# Nanobody variants against Drosophila ribosomal protein eS19A

The target is small ribosomal subunit protein eS19A from Drosophila melanogaster.

Target sequence: PGVTVKDIDQHAVTKAVAVFLKKTGKLKVPDQMDIVKTAKFKELAPYDPDWFYVRCASILRHLYHRSPAGVGSITKIYGGRKRNGVHPSHFCRAADGAARKALQALEHARLVEKHPDGGRKLSSIGQRDLDRIANQIVFKQRDAAKQTGPIVISK

Starting nanobody, numbered sequentially along the chain: EVQLVESGGGLVQPGGSLTLSCAASGFSVDDAQMAWYRQAPGKKRELVAFISVTDSIKYMDSVKGRFTISRDNAKNSVYLQMNSLRAEDTAVYYCAALDMIDFRESWGQGTLVTVSS

Co-folded model of the target and the binder:
Amino acid sequence: PGVTVKDIDQHAVTKAVAVFLKKTGKLKVPDQMDIVKTAKFKELAPYDPDWFYVRCASILRHLYHRSPAGVGSITKIYGGRKRNGVHPSHFCRAADGAARKALQALEHARLVEKHPDGGRKLSSIGQRDLDRIANQIVFKQRDAAKQTGPIVISK
Amino acid sequence: EVQLVESGGGLVQPGGSLTLSCAASGFSVDDAQMAWYRQAPGKKRELVAFISVTDSIKYMDSVKGRFTISRDNAKNSVYLQMNSLRAEDTAVYYCAALDMIDFRESWGQGTLVTVSS
């Protein structure tokens, strides 16, 4: 029986998909300055191409679980609380540009396509790639368990 | 609860070495983009080094060749090996994490490094 993305740890899926996207070279990564501008509420680390691969991988995982989705719903996922001095914090969506550029790159790579009723969905290629990556993760986990044996905790 | 705890700071002479450690709890360090920042008195916080979830590493120019970032998944820790230290490296050093699922930032309290004769 096949393994799907729903059957494994979601952090492992996102990491593996990001590595896959980086290795294939199919994504057109936007200029670093454009990425920084579109993530303006974040304080952490200067952006590099790996951040964009992680964002694209996260979007693919999301579309696998919930499809179709538009730019608006995707920017909600990456929103956060914005600090306003002494005023109460409020929810702030991520800038549309980062999400739009990620979806455009994924469409160009044929992993995502427009849905007839609006928004985006996984393409058949995207679905198969994610399922293949999920199977690879499970295979590696099974090989690691064979080498070390199962850990039995009797307490 | 996510926590980052830095250690290994201290007083060292110019040309000396220190190893900073960042112990993480509440998440796995191989699931996050991990970074070291520093803030000297009266200056802005600046990136020193980071290691991405895809194992890309970047250093600021002034520390390149002298500092090394590494990740130890077995100890769930990130390290900054600092060699050939200079007075200009004096700062509070912070460990930071960006979770790859929800992109939440986490920061440690910092550890002071003083390079002085």

All structures and binding outcomes here are computer predictions of the interface, not measurements.

1. What does S56→Y do in CDR2 of the starting binder, which has no reliable pose to show what S56 touches? Predicted affinity falls, and the starting design remains the parent, the best design so far. The variant cannot be placed reliably either, so contacts offer no explanation.

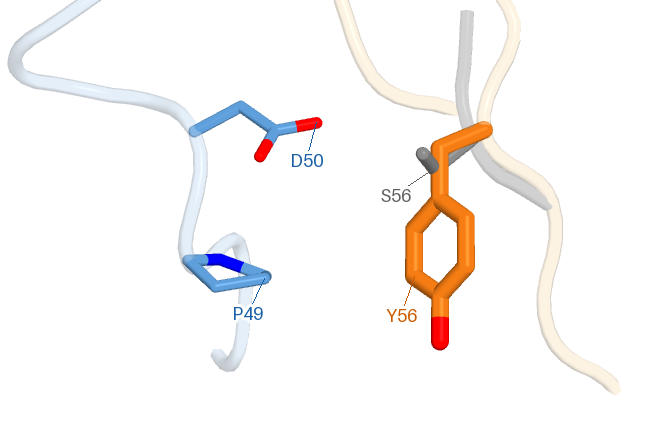
S56→Y near target P49 and D50, with the old binder laid onto the new pose, the old side chain gray, the new one orange and target residues blue. Dashes in these pictures mark polar contacts in a single prediction; a bond that most other predictions lack is treated as absent in the text.

2. How does E105→N fare, removing a CDR3 charge whose partners are likewise unknown? The edit is predicted to be harmful and is dropped. The binder's position is still uncertain, which leaves the cause open.

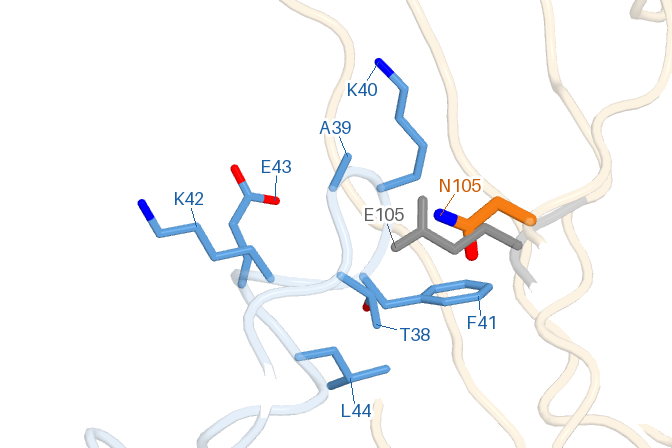
E105→N beside the target stretch from T38 to L44.

3. What follows from L98→F, which swaps a CDR3 leucine with no established contacts for an aromatic ring? Predicted binding is stronger, and this variant becomes the parent. A credible pose now appears, with binder F98 resting against target L44 and W51. The broad, flat ring probably covers these hydrophobic side chains better than leucine can.

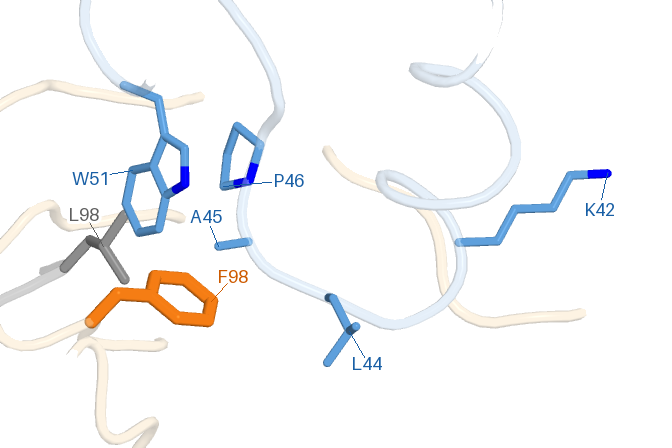
L98→F with target L44, A45, P46 and W51.

4. Binder D31 lies against target H11, binder A32 has no lasting partner, and binder F103 touches target W51, V54, R55 and Y78. What does D31→Y/A32→Y/F103→W do? Predicted affinity rises, and all three edits are carried forward. In a shifted pose, both tyrosines meet target H11, and Y31 also reaches target A12 and K15. Binder W103 sits against target T38, K40 and F41. Large rings may suit the histidine, the phenylalanine and the hydrocarbon stems of the lysines, but no single edit can take the credit.

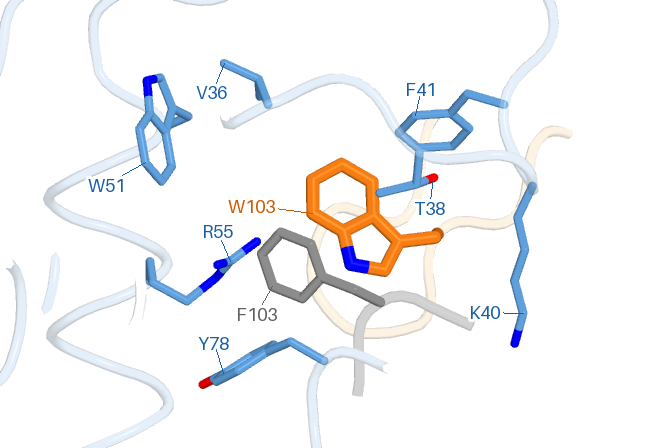
F103→W among target T38, K40, F41, W51, R55 and Y78.

5. In this parent, binder S56 hydrogen-bonds to target K22 and D50, while binder K58 makes no consistent contact. How does S56→Y/K58→N compare? Predicted binding is about the same, so the parent stays. Binder Y56 leans on target P49, N58 remains free, and binder Y32 and D102 gain hydrogen bonds to target H11 and Q10, respectively. These gains may offset the loss of the serine's bonds.

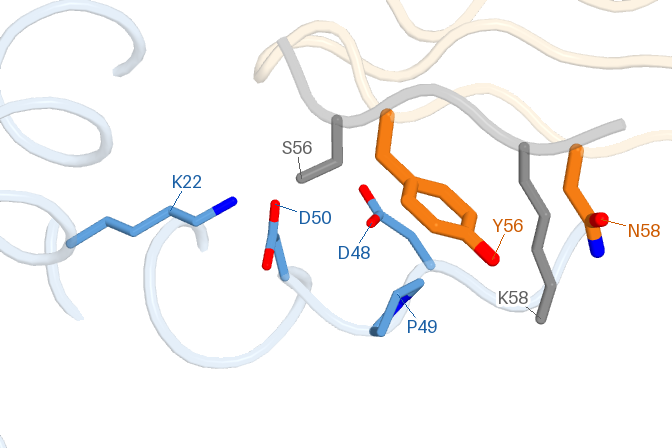
S56→Y/K58→N with target K22, D48, P49 and D50.

6. Binder R104 in CDR3 only grazes target F41. What is the effect of R104→V? It is predicted to be harmless, but brings no clear gain and is not kept. The valine just brushes target T38 and F41. Neither side chain is much engaged, which probably explains why length and charge matter little here.

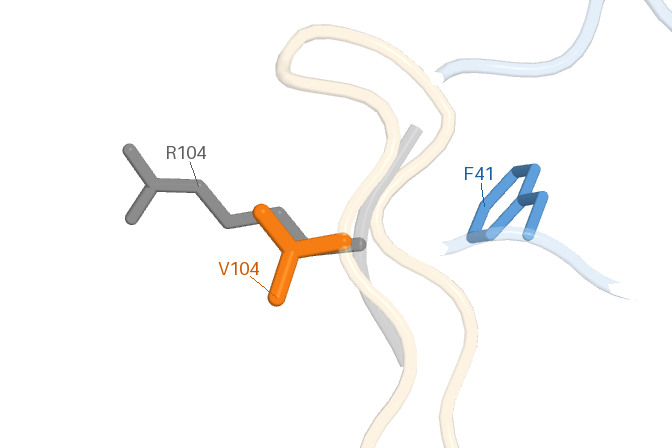
R104→V beside target F41.

7. Binder Q33 rests on target P46, and binder K58 still lacks a regular partner. What comes of Q33→R/K58→N? The pair is predicted to be helpful and gives the new parent. The pose moves, and binder R33 lies along target L44 while forming a salt bridge with target D48. That charge pairing is the likeliest reason, since binder N58 holds no steady contact, though this step does not separate the edits.

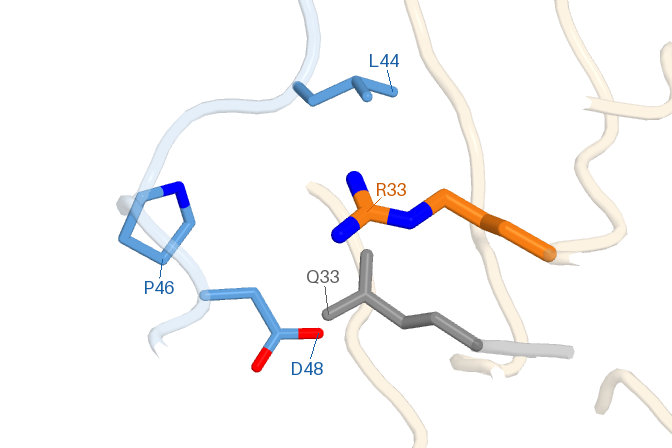
Q33→R with target L44, P46 and D48.

8. Binder T54 in CDR2 nestles against target A18, V19 and K22 and hydrogen-bonds to target K22 and D50. What happens with T54→I? Predicted affinity hardly changes, and T54 stays. Isoleucine touches the same residues without those hydrogen bonds, while the binder shifts and its S56 backbone bonds to target D50. Added nonpolar surface and this substitute bond may compensate for the missing hydroxyl.

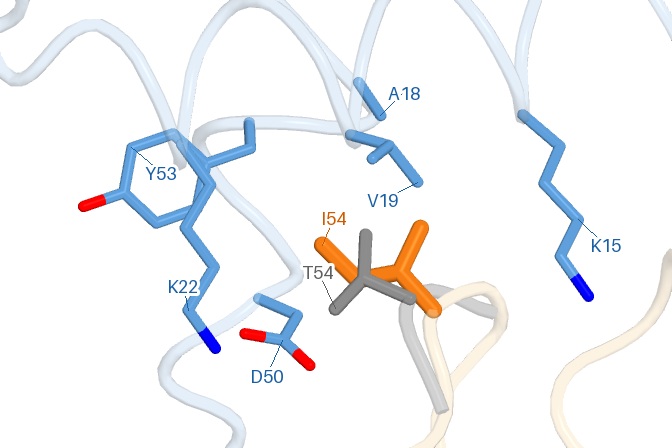
T54→I among target A18, V19, K22 and D50.

9. In CDR3, I101 touches target Q10, H11 and T14, W103 touches target F41, W51 and F91, and E105 touches target K40. How does I101→L/W103→F/E105→Q fare? Predicted binding is weaker, and the edits are discarded. Binder L101 keeps the same partners, but in the altered pose F103 lies against target R55, Y78, V86, H87 and F91, and binder Q105 disengages. Leaving target F41 and W51 may be costly, as may losing the acid near target K40.

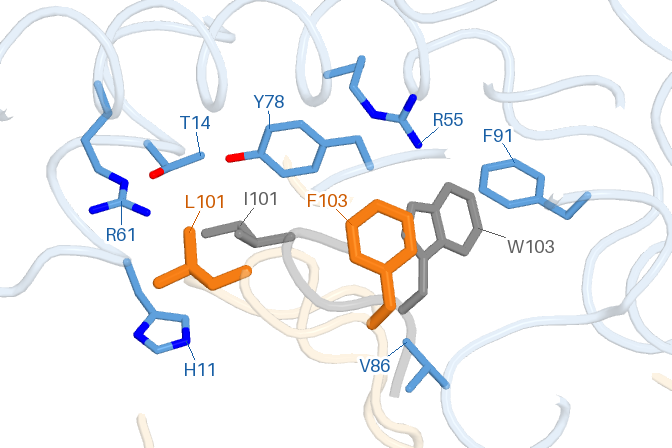
I101→L/W103→F with target H11, T14, R55, Y78, V86 and F91.

10. Binder Y31 covers target H11, A12 and K15, whereas binder D102 scarcely reaches target Q10. What does Y31→D/D102→N do? Predicted affinity falls sharply, and the parent is retained. Binder D31 still meets target H11 and A12, hydrogen-bonding to the latter's backbone, but sits close to the like charge of target D9. Binder N102 stays peripheral, and binder D55 loses its salt bridge to target K15. Repulsion and a looser hold on that lysine are plausible causes.

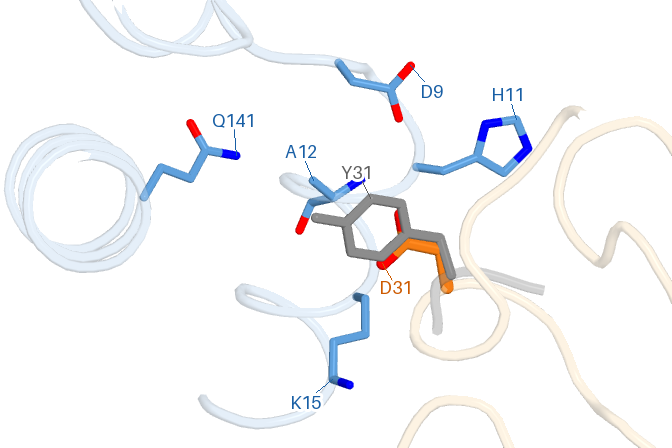
Y31→D near target D9, H11, A12 and K15.

11. With binder T54 touching target A18 and V19 and bonded to target K22 and D50, and binder D102 skimming target Q10, what follows from T54→R/D102→V? Predicted binding is much weaker, so neither edit is kept. Binder R54 forms a salt bridge with target D50 but brings positive charge next to target K22, while binder V102 has no stable contact. The pose shifts, and the bridge from binder D55 to target K15 disappears. Arginine's bulk and charge may fit poorly where threonine and isoleucine are accepted, although the edit at 102 could contribute.

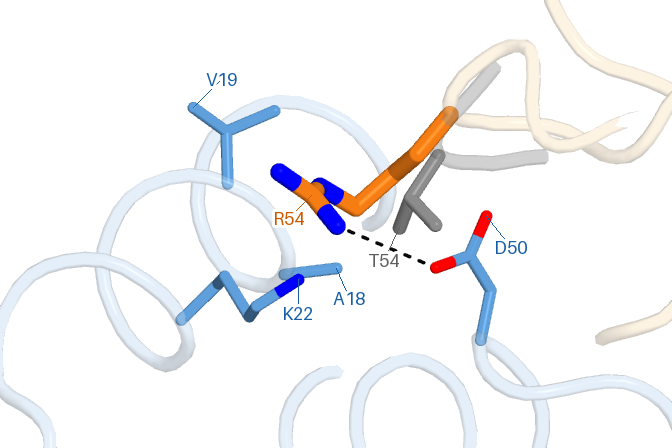
T54→R among target A18, V19, K22 and D50.

12. What about Y31→V/N58→K, replacing the ring that spans target H11, A12 and K15 along with an asparagine that has no steady partner? The combination is predicted to be harmful and is set aside. Binder V31 keeps target H11 and K15 but misses A12, and binder K58 only grazes target P49. As the pose changes, binder Y32 also leaves target H11. Valine may be too short to cover this part of the helix.

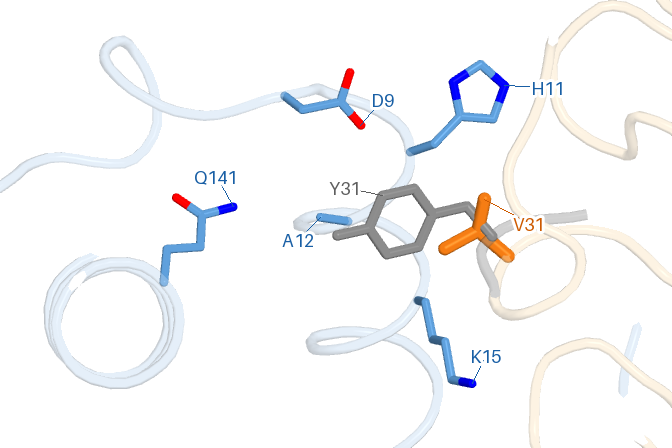
Y31→V near target H11, A12 and K15.

13. In the current parent, binder S56 hydrogen-bonds to target K22. What does S56→Y do alone in this setting? Predicted affinity falls, and serine stays. The tyrosine lies against target P49 and D50, while neighboring binder residues lose contacts, including the hydrogen bond from T54 to target K22. The ring may unsettle CDR2, though the even result in step 5 suggests that its cost depends on the surrounding sequence.

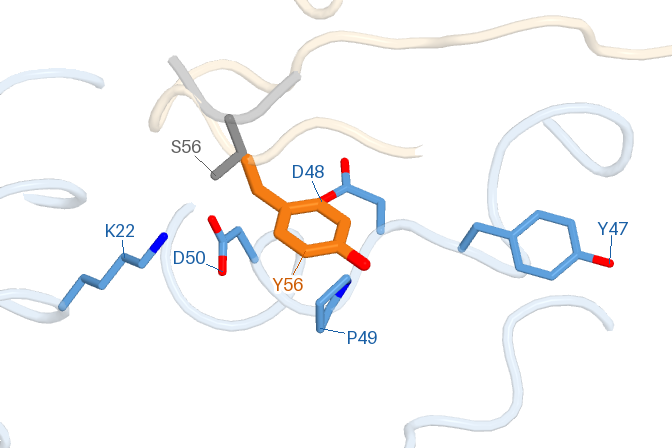
S56→Y with target K22, Y47, P49 and D50.

14. Binder Y31 and Y32 both press on target H11, and Y31 extends to target A12 and K15. How does Y31→D/Y32→I compare with the parent? It is predicted to be very harmful and is rejected. In a changed pose, binder D31 forms a salt bridge with target K15, but binder D55 loses its own, and I32 hardly reaches target H11. The new charge pair apparently cannot replace the aromatic packing.

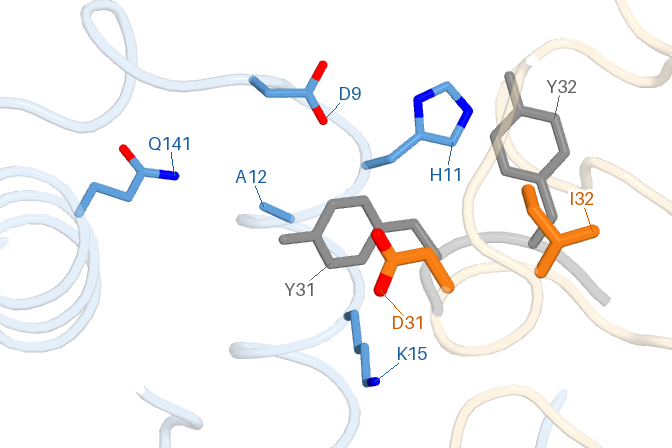
Y31→D/Y32→I near target D9, H11, A12 and K15.

15. Binder R33 touches target L44 and pairs with target D48. What is the result of R33→K? Predicted affinity holds roughly level, and the parent keeps arginine. The pose adjusts, with lysine preserving the salt bridge and hydrogen-bonding to the backbone of target A45. This suggests that a positive charge within reach of target D48 matters more than which side chain supplies it.

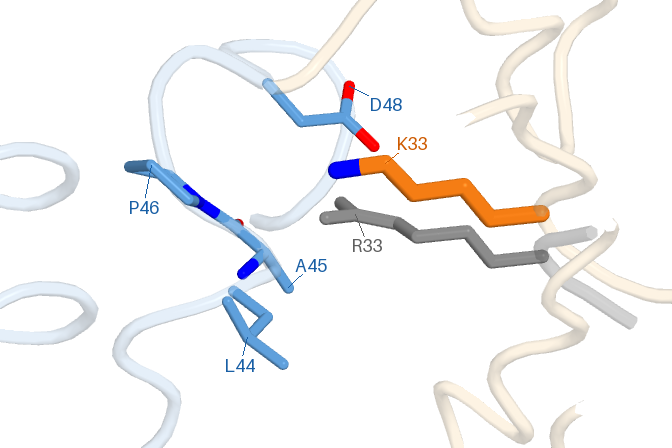
R33→K with target L44, A45, P46 and D48.

16. Given binder Y31 on target H11, A12 and K15, and binder S56 bonded to target K22, what does Y31→I/S56→D do? Predicted binding is far weaker, and the parent stands. The binder moves, leaving I31 with only target H11 and breaking the bridge from binder D55 to target K15. Binder D56 pairs with target K22 but approaches the like charge of target D50. Reduced packing and repulsion may both play a part.

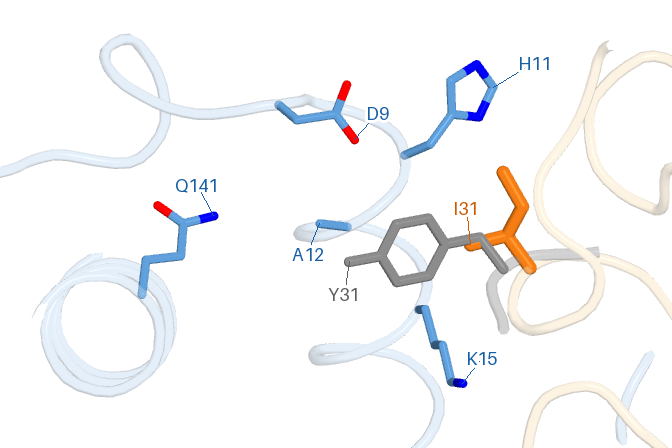
Y31→I near target H11, A12 and K15.

The best design overall comes from step 7 and carries D31→Y/A32→Y/Q33→R/K58→N/L98→F/F103→W. Its predicted binding is far stronger than that of the start, and its interface is modelled with moderate confidence.

Final nanobody: EVQLVESGGGLVQPGGSLTLSCAASGFSVDYYRMAWYRQAPGKKRELVAFISVTDSINYMDSVKGRFTISRDNAKNSVYLQMNSLRAEDTAVYYCAAFDMIDWRESWGQGTLVTVSS

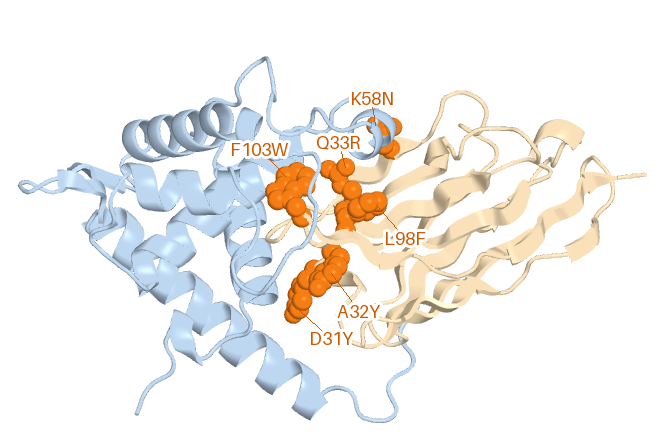
The whole final complex, with the target pale blue, the binder pale orange and side chains that differ from the start as orange spheres.

The predictions favor aromatic side chains in two areas. Binder Y31 and Y32 cover the target helix around H11, while binder F98 and W103 meet target F41, with W103 extending to target W51 and F91. Only F98 has its benefit shown by a single edit.

They also favor matched polar partners: arginine or lysine at binder position 33 for target D48, a small hydrogen-bonding serine at 56 for target K22, and aspartate at 55 for target K15. That last bridge is never edited directly, but it is lost in every large fall in predicted affinity. Binder position 54 accepts threonine or isoleucine, and 104 accepts arginine or valine.

The modelled results argue against replacing binder Y31 with an acidic or aliphatic residue, or placing arginine at 54 or aspartate at 56, though each of these is tried only alongside another edit. Tyrosine at 56 never helps, and both variants lacking E105 have weaker predicted binding. Because opposite charges lie close together on this target, a new binder charge is best placed where it can reach its partner without meeting a like-charged neighbor.